The target is a bacterial peptidyl-prolyl cis-trans isomerase.

Target sequence: MAQVQQGSEVTVHYKGRLKDGTVFDSSRERGESLSFEVGDEQVIPGFENAVKDMEPGDEKEVTIEPENAYGQRRDDLVFELEGENVPGQPEVDQQLQLKHPSGEMIPVTIVDVSDDGETVTVDANHQLAGKTLTFEIELMDVETGESEDGDSQIITP

Starting binder sequence: SKYLELLIIILYIMKLMRNMSPQNQFALNKVAIYFVELAKKDPEKFKKEKKEMLKYADKLKKLLKKKNKRGKFDKEEKKEFKEIKKFFDKIPQ

Every structure and binding outcome here is computed, and none has been measured.

The first design gives the binder tyrosine in place of Phe73 and aspartate in place of Lys85, neither of which has a steady target contact. Predicted affinity is far lower than for the starting baseline. No reliable bound structure emerges, and the contacts do not explain why.

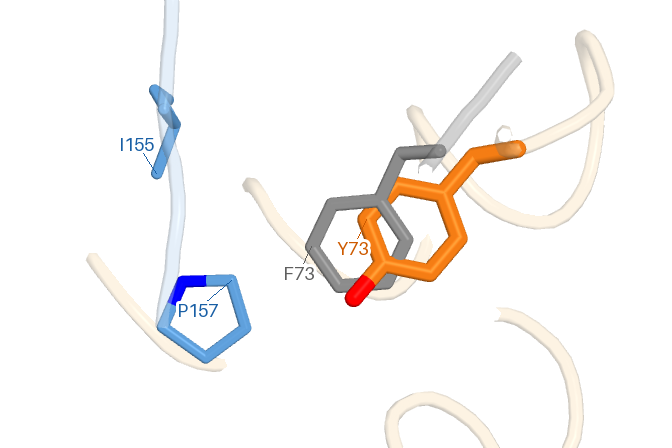
Tyrosine in place of Phe73, overlaid on the baseline near target Ile155 and Pro157, with the old side chain gray, the new one orange and target residues blue. The close-ups each come from a single predicted structure, whose polar contacts are dashed; the text follows the consensus of the predictions, so the two can differ.

Leucine in place of Lys82, which grazes target Glu37, comes with arginine in place of Lys85. The pair is computed to be strongly unfavorable, with no dependable binding mode. Losing a positive charge near an acidic surface may contribute.

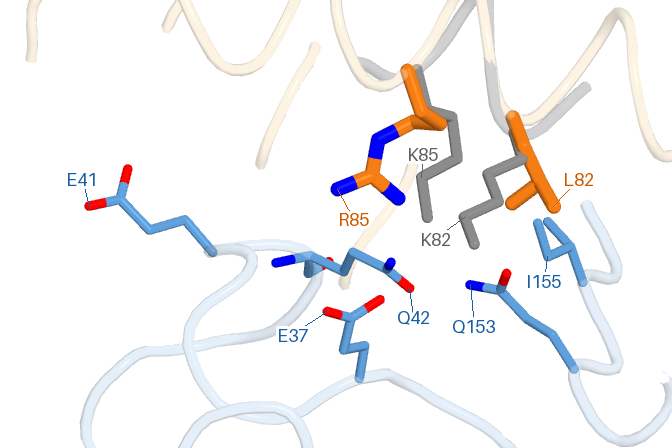
Leucine in place of Lys82 and arginine in place of Lys85, overlaid on the baseline near target Glu37, Glu41 and Gln42.

Next come arginine in place of Leu6, methionine in place of Leu7, leucine in place of Pro22 and aspartate in place of Phe81. Leu7 rests against target Phe79, Leu81 and Leu98, while Pro22 meets target Asp25 and hydrogen-bonds through its backbone to Tyr70. The other two lack steady contacts. A large loss is predicted, and the binder's placement becomes uncertain. Proline often suits the start of a helix, so removing it from helix 2 is one possible cause.

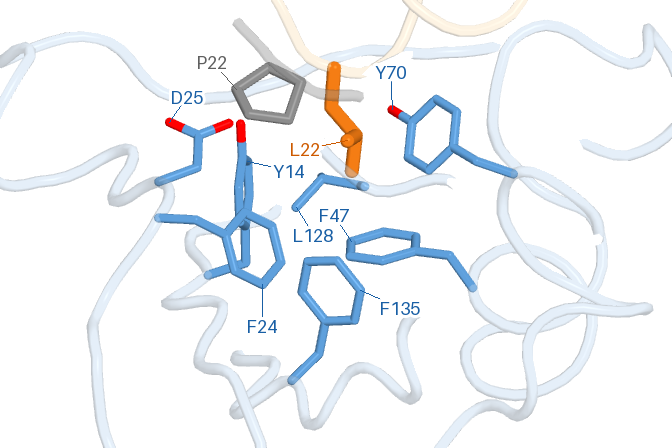
Leucine in place of Pro22, with target Phe24, Asp25 and Tyr70.

Leucine in place of Ile10, which lightly touches target Leu77, Phe79 and Ala124, is paired with glutamine in place of Lys61, which has no steady partner. This is expected to be a much weaker binder. No convincing complex forms, a result these sparse contacts cannot account for.

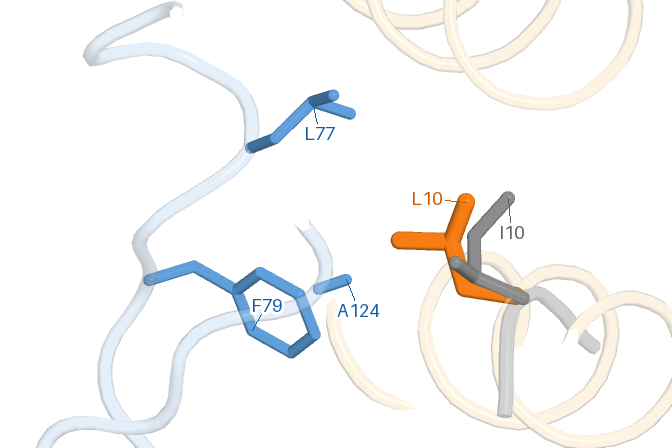
Leucine in place of Ile10, with target Leu77, Phe79 and Ala124.

The next design has asparagine in place of Ser21 and tyrosine in place of Phe26. Ser21 only brushes target Tyr14, Asp25 and Arg30, whereas Phe26 lies against Val43, Ile44, Pro45 and Tyr70. A large gain is predicted, and both mutations enter the baseline. Asn21 now rests on target Arg30. Tyr26 keeps the ring's contacts, reaches target Glu41 and makes a backbone hydrogen bond to Tyr70. Tyrosine plausibly suits a hydrophobic patch with a polar rim, though either mutation could be responsible.

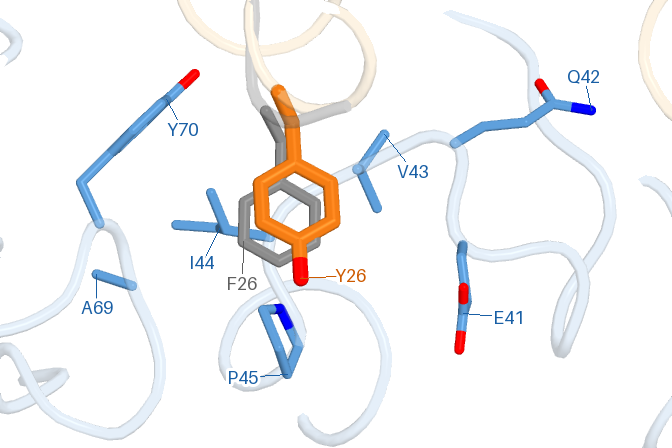
Tyrosine in place of Phe26, with target Glu41, Val43, Ile44, Pro45 and Tyr70.

Arginine in place of Ile8 accompanies tyrosine in place of Gly71. Ile8 lies along target residues Leu98 to Pro101, and Gly71 shares a backbone hydrogen bond with target Ser35. The combination is predicted to be neutral, so the baseline stands. Arg8 and Tyr71 just graze target Lys99 and Ser35, respectively. The old contacts may be dispensable, or offset by new ones such as binder Lys72 against target Glu9.

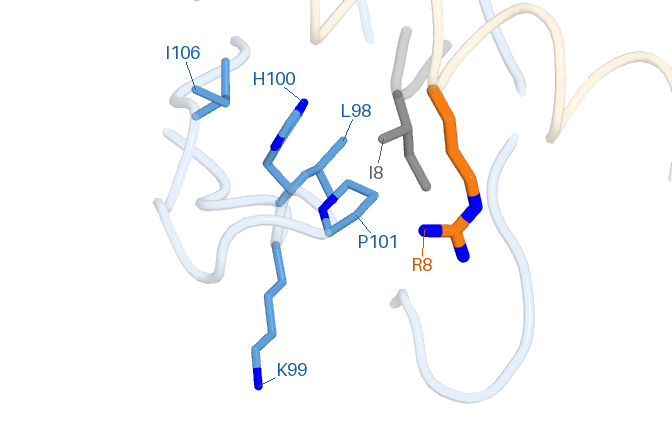
Arginine in place of Ile8, with target Leu98, Lys99, His100 and Pro101.

The binder next takes phenylalanine in place of Leu11, glutamine in place of Asn21, phenylalanine in place of Asn29 and histidine in place of Phe81. On the target, Leu11 touches Val108 and Ala124, Asn21 touches Arg30, Asn29 touches Tyr70 and His126, and Phe81 touches Asp40 and Gln42. Predicted affinity falls sharply. Positions 21 and 29 keep their partners, Phe11 adds target Val122 and Asp123, and His81 hydrogen-bonds to Asp40 but leaves Gln42. Binder Gln23 loses its hydrogen bond to target Ile44, so the bulkier residues may disturb the fit nearby.

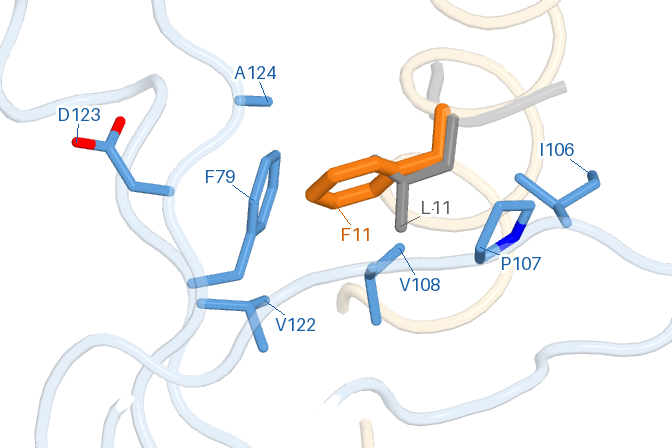
Phenylalanine in place of Leu11, with target Val108, Val122, Asp123 and Ala124.

Another design combines histidine in place of Leu11, phenylalanine in place of Tyr26, asparagine in place of Phe81 and isoleucine in place of Lys82. In the baseline, Lys82 forms a salt bridge with target Glu37 and touches Asp40, also a partner of Phe81. The set is predicted to be highly deleterious. The binder shifts, His11 moves to target Met105 and Ile106, Phe26 loses Glu41, and Ile82 has no steady partner. Asn81 hydrogen-bonds to target Asp40, which seemingly cannot make up for the lost packing and charge pairing.

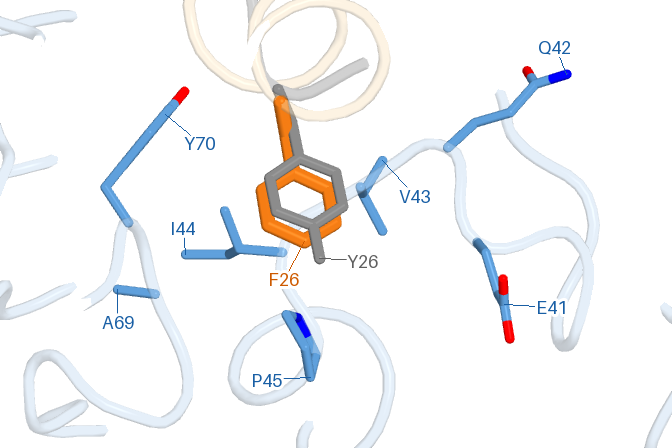
Phenylalanine in place of Tyr26, with target Glu41, Val43, Ile44, Pro45 and Tyr70.

Isoleucine in place of Leu7 is tried with serine in place of Lys15. Leu7 now sits against target Phe79, Leu98 and Val122, and Lys15 makes a salt bridge with target Glu104. The expected result is a far weaker binder. The binder changes position, with Ile7 on target Leu77 and Phe79 and Ser15 on Pro107. Isoleucine's branch near the backbone may fit poorly, and serine cannot replace the charge.

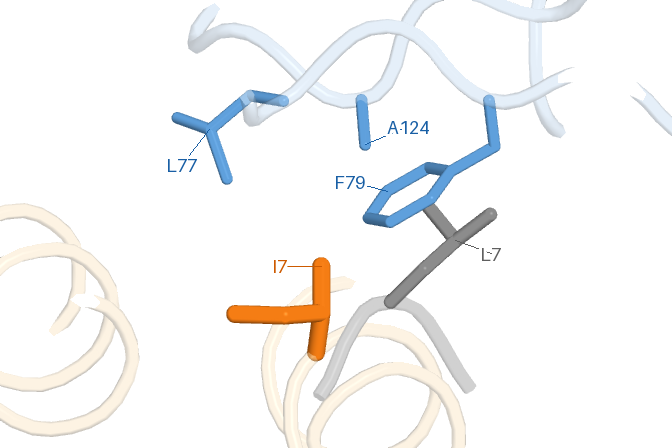
Isoleucine in place of Leu7, with target Leu77, Phe79 and Ala124 and the old binder overlaid on the new pose.

Phenylalanine in place of Tyr26, the ring on the target's Val43 patch, now comes with glutamine in place of binder Glu37, which pairs with target Arg74 but lies near Asp76. This is computed to be very unfavorable, leaving no trustworthy complex. Losing the hydroxyl and salt bridge may outweigh any relief from repulsion.

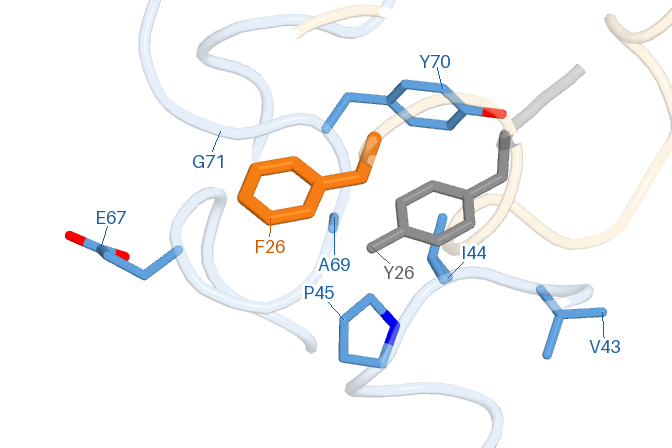
Phenylalanine in place of Tyr26, overlaid on the baseline near target Val43, Ile44, Pro45 and Tyr70.

The following design has asparagine in place of Met14, leucine in place of Gln23, phenylalanine in place of Tyr26 and leucine in place of Ile91. Met14 touches target Ala124, and Ile91 has no steady contact. Gln23 nestles among target Tyr14, Leu34, Val43 and Phe47 and hydrogen-bonds to Ile44's backbone. Predicted affinity is much lower, and the binding mode is unresolved. Branched leucine might fit that pocket badly, but the other mutations prevent a firm assignment.

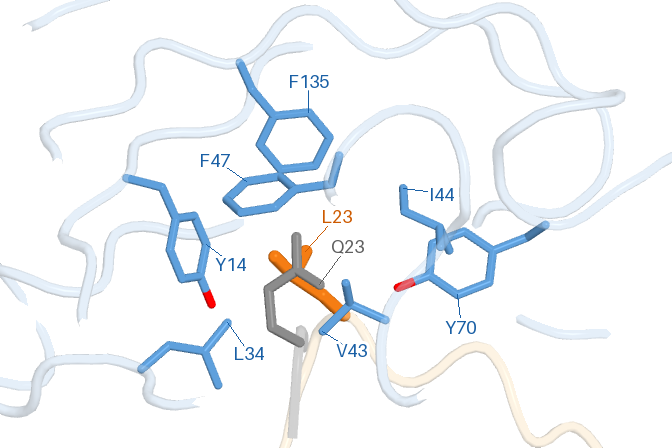
Leucine in place of Gln23, with target Tyr14, Leu34, Val43, Ile44 and Phe47.

Asparagine in place of Leu7 and arginine in place of Gln23 alter two residues lodged among hydrophobic target side chains. With them come arginine in place of Ile9, which has no steady contact, and alanine in place of Leu54, which skims target His100. A heavy loss is predicted, with no reliable placement. Burying a polar group at 7 or a charge at 23 is probably costly.

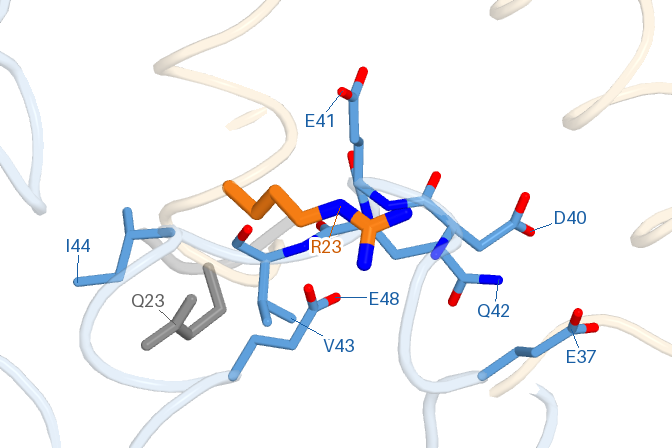
Arginine in place of Gln23, overlaid on the baseline near target Glu41, Gln42, Val43 and Ile44.

Arginine in place of Leu11, the neighbor of target Val108 and Ala124, is paired with leucine in place of Arg70, which grazes target Glu32. These are predicted to be strongly deleterious. Arg11 lies on target Ile106 and Val108 and hydrogen-bonds to Pro107's backbone, while Leu70 has no steady partner. Binder Tyr26 loses its hydrogen bond to target Tyr70, and Asn29 its contact there. A charge may be ill suited to the nonpolar surface around position 11.

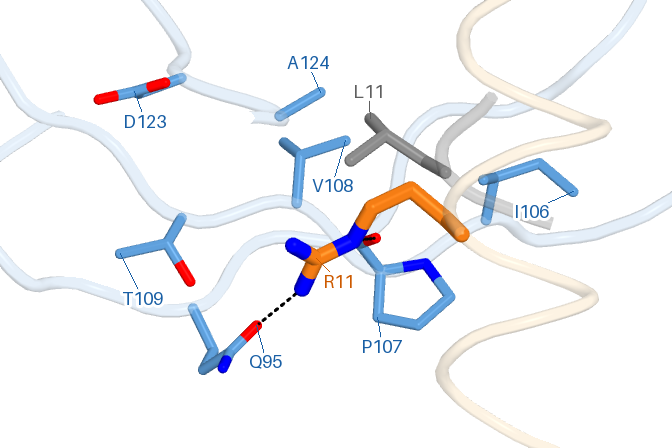
Arginine in place of Leu11, with target Ile106, Pro107, Val108 and Ala124.

Then come glutamate in place of Ser1, tyrosine in place of Gln25, asparagine in place of Lys67 and histidine in place of Lys82. Ser1 brushes target Glu80, Gln25 hydrogen-bonds to His126, Lys67 hydrogen-bonds to Ser35 and Gln42, and Lys82 pairs with Glu37. The design is expected to be a much weaker binder and yields no dependable structure with the target. Disrupting several polar links together is a likely reason.

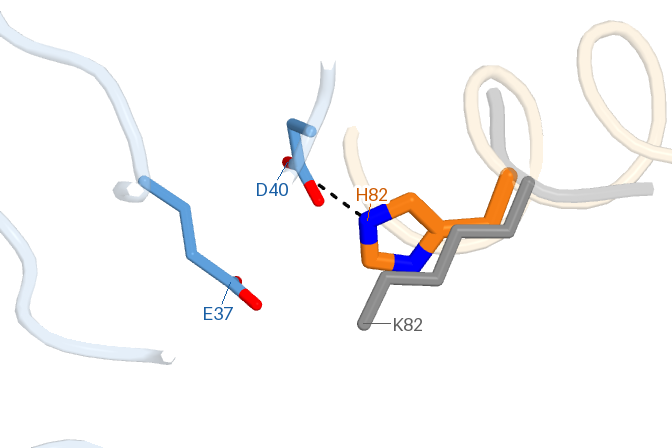
Histidine in place of Lys82, with target Glu37 and Asp40.

Aspartate in place of Leu11 joins asparagine in place of Tyr12, phenylalanine in place of Tyr26 and lysine in place of Arg70. Tyr12 lies against target His100 and Ile106, next to Leu11 on Val108. Predicted affinity drops steeply. Asp11 scarcely reaches the target, Asn12 and Lys70 have no steady contacts, and Phe26 again loses target Glu41. Binder Lys15 also loses its salt bridge, suggesting that the small polar residues loosen helix 1.

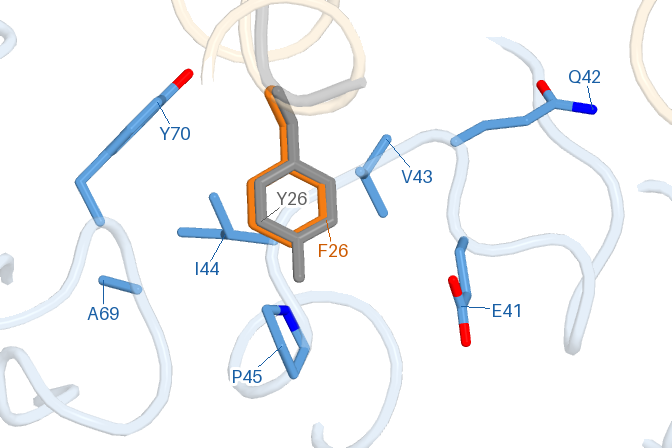
Phenylalanine in place of Tyr26, with target Glu41, Val43, Pro45 and Tyr70.

A further design has arginine in place of Tyr3, phenylalanine in place of Leu7, methionine in place of Gln23 and tyrosine in place of Phe81. Tyr3 and Leu7 both touch target Phe79, Gln23 occupies the Tyr14 pocket, and Phe81 rests on Asp40 and Gln42. The set is predicted to be beneficial and becomes the baseline. Arg3 hydrogen-bonds to the target backbone at Asp76 and Val78, and Tyr81 does so at Asp40 and Glu41. Phe7 adds target Leu81. Met23 gives up Leu34 and the Ile44 hydrogen bond, but reaches Phe135 and bonds through its backbone to Asp25. Fuller hydrophobic packing and extra hydrogen bonds could both help, though no mutation is isolated.

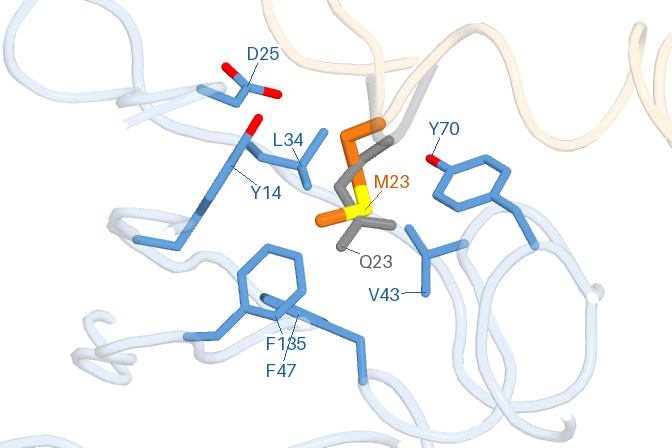
Methionine in place of Gln23, with target Tyr14, Asp25, Val43, Phe47 and Phe135.

This design is the best overall, with predicted affinity far higher than at the start and a confidently modelled interface. It carries Arg3, Phe7, Asn21, Met23, Tyr26 and Tyr81.

Final binder sequence: SKRLELFIIILYIMKLMRNMNPMNQYALNKVAIYFVELAKKDPEKFKKEKKEMLKYADKLKKLLKKKNKRGKFDKEEKKEYKEIKKFFDKIPQ

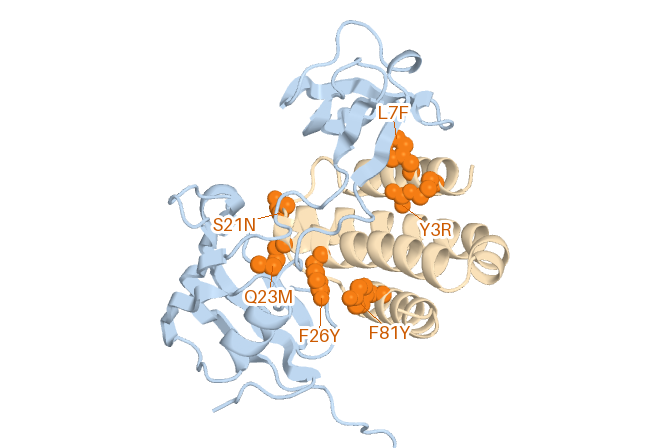
The whole final complex, with the target pale blue, the binder pale orange and side chains that differ from the start as orange spheres.

The predictions favor two hydrophobic anchors ringed by polar contacts, although every design changes several residues, so individual preferences are inferences. On binder helix 1, they favor phenylalanine at 7 against target Phe79, Leu81, Leu98 and Val122, with leucine at 11. On helix 2, they favor flexible, unbranched methionine at 23 among target Tyr14, Val43, Phe47 and Phe135, and tyrosine at 26 spanning Glu41 and the hydrophobic patch beside it.

Around these, the favored binder has Arg3 and Tyr81 bonding to target backbone, Asn21 against Arg30, Gln25 bonding to His126 and Lys67 bonding to Ser35 and Gln42. Binder Lys15, Lys82 and Glu37 pair with target Glu104, Glu37 and Arg74, respectively. Positions 8 and 71 appear more tolerant. The predictions argue against polar or charged residues at 7 and 11, a ring at 11, leucine or arginine at 23, reverting Tyr26 to phenylalanine, and removing lysines that face the target's acidic residues.